# Tuning a nanobody against a putative anti-sigma factor

Target, a putative anti-sigma regulatory factor and serine/threonine protein kinase from Thermomonosporaceae: MSWIPLGARTVPADPACVRPVRRWLAGLLAGRSPCVREITDDAVLLLSETLTNAVRYGSGPTVTCSVALLPDALHIEVTNRAGATLPHFVHDADAEHGRGLPILDALARAWGYRVLLQDHLSVWCEIETGRGR

Starting nanobody: QVQLQESGGGLVQPGGSLRLSCAASGSISRRDLMGWYRQTPGNQRELVATISRIGNTNYADSLKGRFTISRENAENTVYLQMNSLKPEDTAIYYCKYSAFELDRPTAEYWGQGTQVTVSS

The two are predicted to dock like this:
């Protein structure tokens, strides 16, 4: 079973870009199988929240979103330059206000992050597409 | 509008067990997260555990292996099984319900809390 890239998009680090990116993702998934289409709203919500957090807490001029299809899941990844303060889910001392963490825990079957070179941070998640798991 | 009803707290000796319950009612979302947090006097609330509708769990690292969260979706009820209780587990335990919807802020609801006291 292979990993199938569906698309990637780099946008300015600006809250105004969140809605166009949501539309872009919905468009990518509209041409896929029914099991992928069934999770479109969940995927859009996860991407929207993850992108919003990247814009809010990151630095640098842009954020990159990428989407790939796994045999039984959709993979979503958001990458940008990290800000002065890492996302709270990395060092979460504020249990009352998980920033992006609750949505990942609620909807993703798995999620994580990678600290990359040149202070970049990538946050990824997977949304199960199959039934009967 | 979500209402949370907590139960199961109490007094227990060290090494004992308690099972907390929290039932959610009202406008239940299909995109939600339920969990337990605890608070001691003078400290911030800290995560104990969360569980999603599909059964994904997240635990505070220090509590792995002693506490187990579970959930019955048909009744919108979350449970926390607490084993091998220690005096440092003494706290008010709060149920939290979070609902996630597109184009709306996350809705968060807290229970009133249930006291757990571990003391000889």
């Amino acid at each position: 079973m292979s990993w199938i890239p569906l698309g990637a998009r780099t946008v300015p680090a600006d809250p105004a870009c969140v809605r166009p990116v949501r539309r872009w993702l919905a468009g990518l998934l509209a041409g896929r199988s029914p099991c992928v289409r069934e999770i479109t709203d969940d995927a859009v919500l996860l991407l929207s929240e993850t992108l919003t957090n990247a814009v809010r807490y990151g630095s640098g001029p842009t954020v990159t979103c990428s989407v790939a299809l796994l045999p039984d899941a959709l993979h979503i990844e958001v990458t940008n330059r990290a800000g002065a303060t890492l996302p709270h889910f990395v060092h979460d001392a504020d249990a009352e206000h998980g920033r992006g963490l609750p949505i990942l825990d609620a909807l993703a079957r798995a999620w994580g992050y990678r600290v990359l070179l040149q202070d970049h941070l990538s946050v990824w998640c997977e949304i199960e597409t199959g039934r009967g798991r | 509008q979500v209402q949370l009803q907590e139960s199961g707290g109490g007094l227990v000796q060290p090494g004992g067990s308690l099972r907390l319950s929290c039932a959610a009612s009202g406008s239940i979302s299909r995109r939600d997260l339920m969990g337990w947090y605890r608070q001691t006097p003078g400290n911030q609330r800290e995560l104990v555990a969360t569980i999603s509708r599909i059964g994904n769990t997240n635990y505070a690292d220090s509590l792995k292996g002693r506490f187990t969260i579970s959930r019955e979706n048909a009744e919108n009820t979350v449970y926390l099984q607490m084993n091998s209780l220690k005096p440092e587990d003494t706290a008010i335990y709060y149920c939290k319900y979070s609902a996630f919807e597109l184009d709306r802020p996350t809705a968060e609801y807290w229970g009133q809390g249930t006291q757990v006291t571990v003391s000889s």

The site lay mainly on the target's helices, where nonpolar L45, P102, I103, A106 and L107 were accompanied by charged R22, D41, D42 and D105, with strands and a loop at the margins. The nanobody began with R30 and R31 facing the acidic D41/D42 patch, L33, F100 and L102 against the nonpolar surface, and D103 paired with target R22. Numbering runs sequentially along each chain, without an antibody scheme.

All structures were modeled, and the changes in binding are estimates that no experiment has tested. Each candidate was compared with the template, the best design up to that point.

## CDR1 and CDR2 along the helices

The first candidate combined L33F in CDR1 with E108D in CDR3, and predicted affinity decreased. Nanobody L33 had rested on target P102, D105 and A106, whereas E108 only grazed target E96. The candidate could not be docked reliably, so its new contacts were unknown and neither substitution could be singled out.

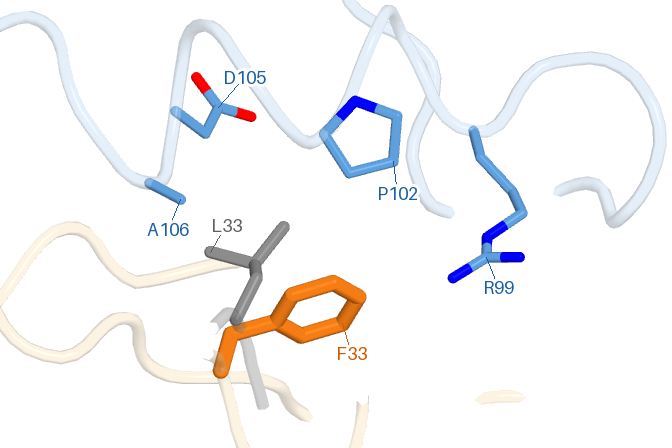
L33F near target R99, P102, D105 and A106, with the old side chain in gray, the new one in orange and target residues in blue. These views use one predicted model apiece and draw its polar contacts as dashes; a bond that most other predictions lack is treated as absent in the text.

Pairing R31Q with L33F, both in CDR1, brought a large decrease in predicted affinity. Nanobody R31 had formed salt bridges with target D41 and D42 while leaning on target L107. Glutamine can hydrogen-bond but has no charge to offer an acidic patch. That may have added to any cost of L33F, although the binding mode was too uncertain to tell.

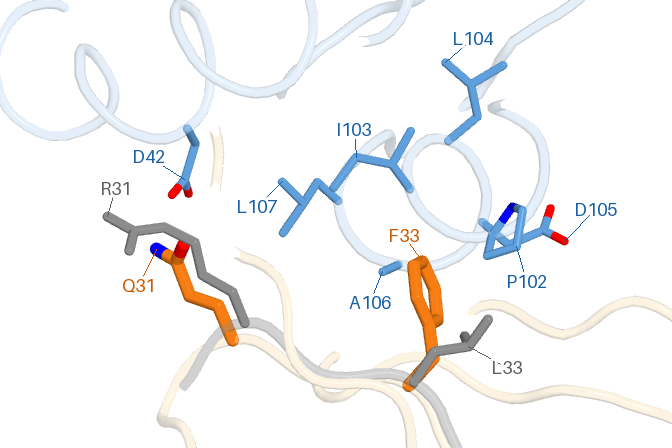
R31Q and L33F overlaid on the template's pose, near target D42 and P102 through L107.

With S52D alone, in CDR2, predicted affinity decreased sharply. The small serine had sat against target A106, and no dependable pose emerged with aspartate. A bulkier, charged group probably fitted poorly against alanine's methyl, especially with acidic target D105 next door.

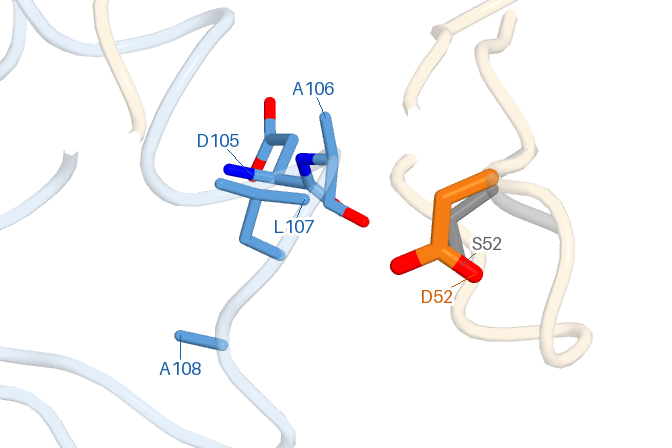
S52D overlaid on the template's pose, beside target D105, A106, L107 and A108.

The CDR1 substitutions R31N and D32M together decreased predicted affinity by a wide margin. Nanobody D32 had made only marginal contact with target A106, while R31 held the salt bridges. Asparagine lacks both arginine's reach and its charge, making R31N the likelier cause, but the pair was not separated and its placement was unresolved.

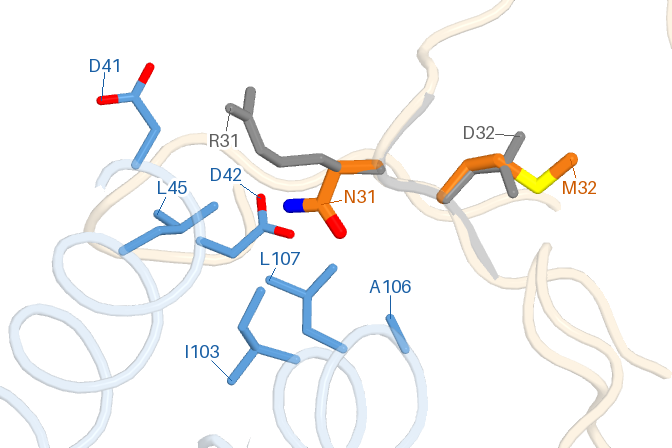
R31N and D32M overlaid on the template's pose, near target D41, D42, L45, A106 and L107.

Predicted affinity decreased for S52N in CDR2 with D103S in CDR3. Asparagine added bulk where serine had met target A106, and serine at nanobody position 103 could not keep the salt bridge to target R22. Either could have mattered, and the model offered no trustworthy pose to distinguish them.

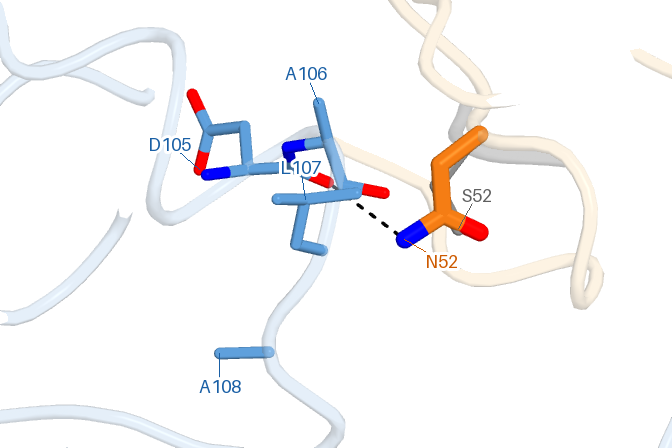
S52N beside target D105, A106, L107 and A108.

L33F on its own decreased predicted affinity and left the binding mode uncertain. The substitution thus carried a cost without any partner. Phenylalanine is nonpolar like leucine, but its rigid ring may have been too broad for the space against target P102, D105 and A106. The starting nanobody remained the template.

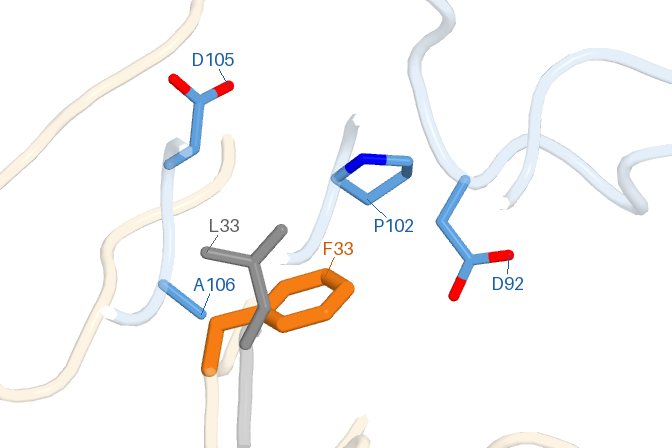
L33F near target D92, P102, D105 and A106.

## CDR3 and the strand margin

A107L, in CDR3, increased predicted affinity and was carried into the template. Neither alanine nor leucine there touched the target consistently. Elsewhere, nanobody N56 gained a hydrogen bond to the backbone of target R109. The larger side chain may have influenced the loop's shape, but its own contacts did not explain the gain.

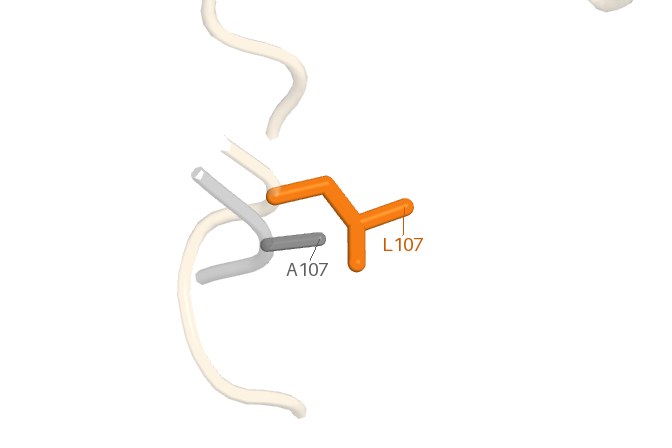
A107L, with no target residue close enough to be drawn.

A steep decrease in predicted affinity followed the CDR3 substitutions L102V and E108T. In this template, nanobody L102 lay against target R22 and L45, and the shorter valine reached only L45. Nanobody position 108 had no lasting contact before or after. The pose also shifted, and N56 lost its bond to the target R109 backbone. Reduced packing was a plausible cause, though E108T could have contributed indirectly.

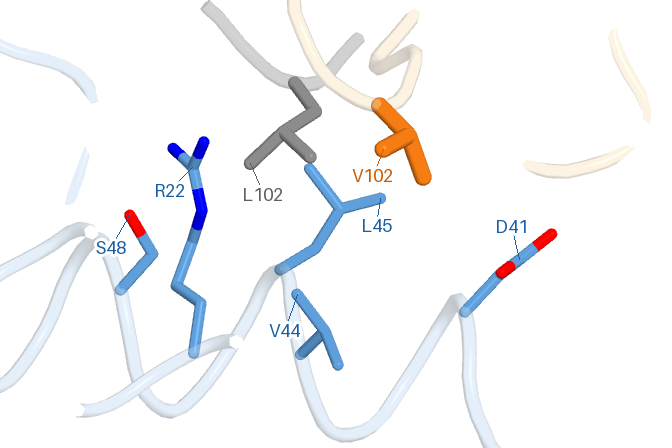
L102V near target R22, D41, V44, L45 and S48.

For N56Y, in CDR2, predicted affinity increased. Asparagine had hydrogen-bonded to the backbone of target A108 and R109 and touched R109. Tyrosine gave up those bonds but packed against both residues and formed a hydrogen bond with target E128, while nanobody N58 gained contact with target H91. A ring with a polar tip appeared to suit this margin, covering surface while reaching a carboxylate. N56Y joined A107L in the template.

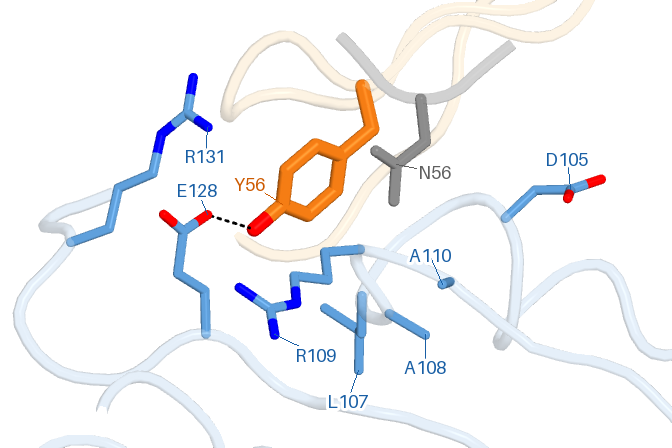
N56Y near target L107, A108, R109, E128 and R131.

Combining I54K in CDR2 with E101M in CDR3 increased predicted affinity, and both were kept. The backbone of nanobody I54 had hydrogen-bonded to target R131, whereas lysine only brushed target E128. Nanobody residue 101 skimmed target L45 in either form. Adding a positive charge and removing a negative one might have suited the site's acidic residues, but the contacts showed no clear reason for the gain, and neither substitution could claim it alone.

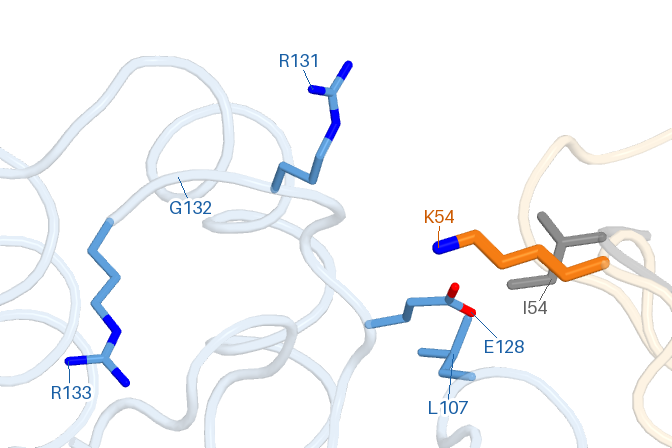
I54K near target L107, E128, R131, G132 and R133.

## The nonpolar patch and its rim

S52V in CDR2 with D103Y in CDR3 decreased predicted affinity greatly, and no reliable pose was found. Valine put a branched side chain where serine had met target A106, and tyrosine removed the charge that paired with target R22. Every replacement of S52 was larger than serine, consistent with a tight space. Nanobody D103 never changed alone, so its importance was less certain.

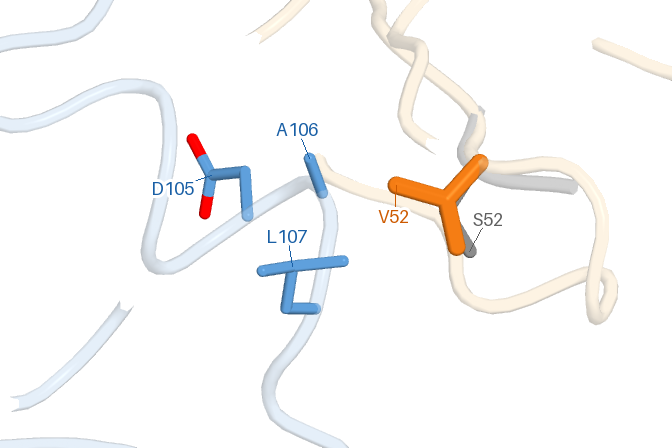
S52V overlaid on the template's pose, beside target D105, A106 and L107.

The single CDR3 substitution L102P decreased predicted affinity. Leucine had pressed against target R22 and L45, while proline scarcely reached L45. Proline also constrains the backbone, but the shared lesson with valine seemed to be that this position needed a nonpolar side chain of sufficient length.

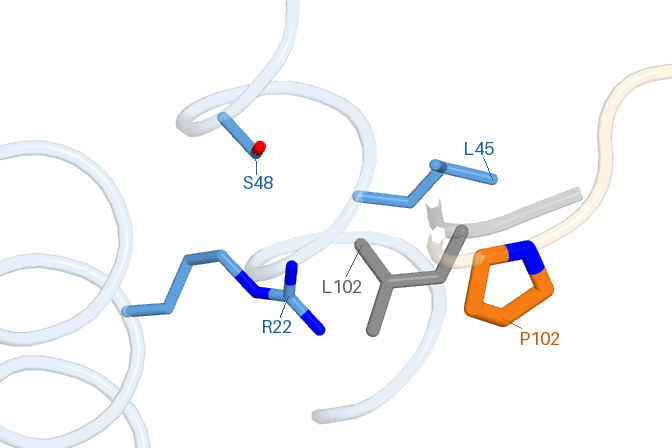
L102P near target R22, L45 and S48.

When Y56W and N58S were combined in CDR2, predicted affinity decreased. Tryptophan spread over target L107, A108, R109 and E128 but lacked tyrosine's hydrogen bond to E128. Nanobody N58 had both packed against and hydrogen-bonded to target H91, whereas serine merely grazed target D105. Broader coverage apparently did not make up for the lost polar contacts, though each substitution's share was unknown.

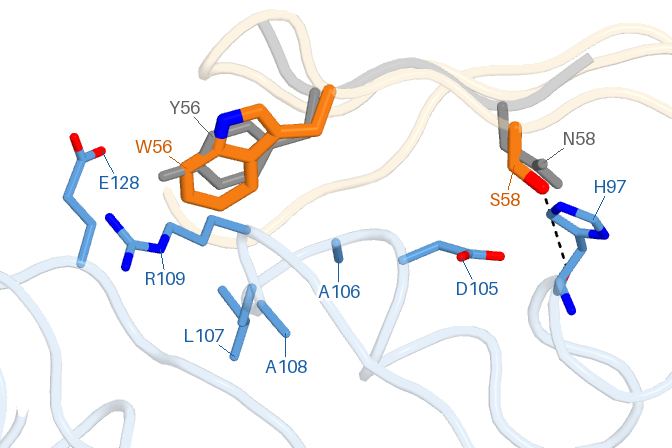
Y56W and N58S near target H97, D105, L107, A108, R109 and E128.

K54H, in CDR2, left predicted affinity essentially unchanged. Histidine traded lysine's slight contact with target E128 for packing against target R131 and R133. This suggested a tolerant rim position where a full positive charge was not essential. The template retained lysine.

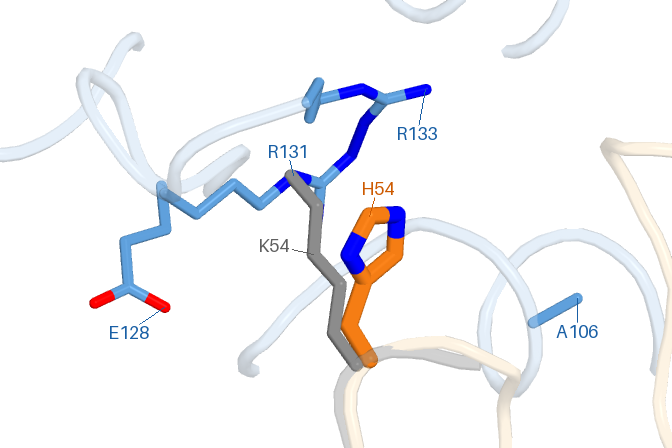
K54H near target A106, E128, R131 and R133.

Predicted affinity decreased with F100Y in CDR3. Both rings lay against target P102, I103 and A106, and nanobody Y37 even gained a hydrogen bond to target D92, so the contacts alone did not account for the loss. The added hydroxyl may have been costly to bury in a nonpolar setting. The template kept phenylalanine.

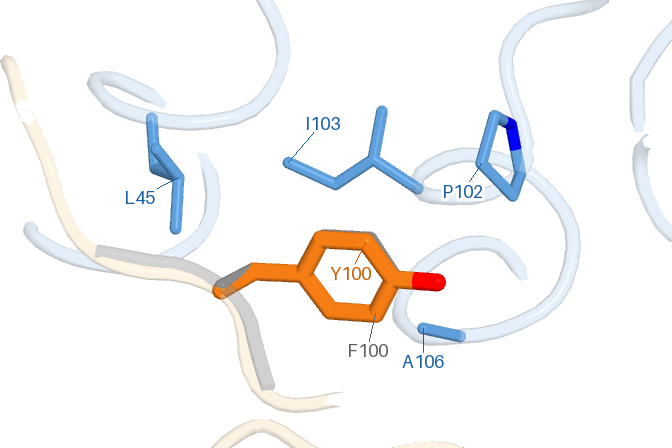
F100Y near target L45, P102, I103 and A106.

## The assembled interface

The best design overall carried I54K, N56Y, E101M and A107L. Its interface was modeled with confidence, and its predicted affinity was far above that of the starting nanobody.

Final nanobody: QVQLQESGGGLVQPGGSLRLSCAASGSISRRDLMGWYRQTPGNQRELVATISRKGYTNYADSLKGRFTISRENAENTVYLQMNSLKPEDTAIYYCKYSAFMLDRPTLEYWGQGTQVTVSS

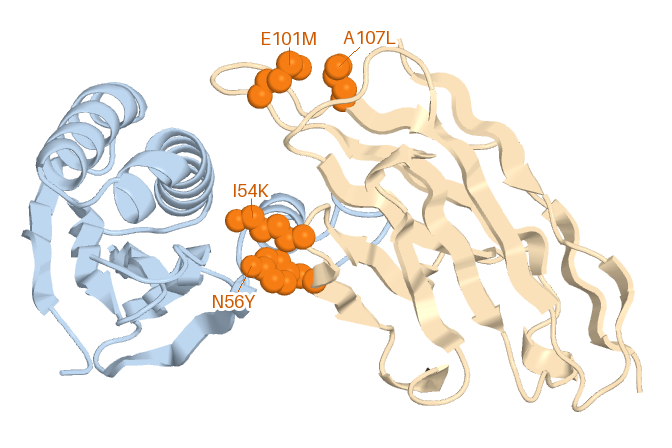
The whole final complex, with the target in pale blue, the nanobody in pale orange and side chains that differ from the start as orange spheres.

The predictions favored keeping a closely fitted center: nanobody F100 on target P102, I103 and A106, L33 on target D105 and A106, a small S52 against target A106, and a full-length L102 against target R22 and L45. They were also consistent with keeping the salt bridges from nanobody R31 to target D42 and from nanobody D103 to target R22, although those residues only changed alongside others.

At the margins, they favored nanobody Y56 covering target A108 and R109 while bonding to E128, with nanobody N58 against target H91. Framework Y37 and L47 rested on the target loop around D92. Leucine was preferred at nanobody position 107 for reasons that stayed unclear, and position 54 accepted lysine or histidine.

The models argued against phenylalanine at nanobody position 33, bulk or negative charge at 52, a hydroxyl on the ring at 100, shorter side chains at 102, and combinations that removed either salt-bridging residue.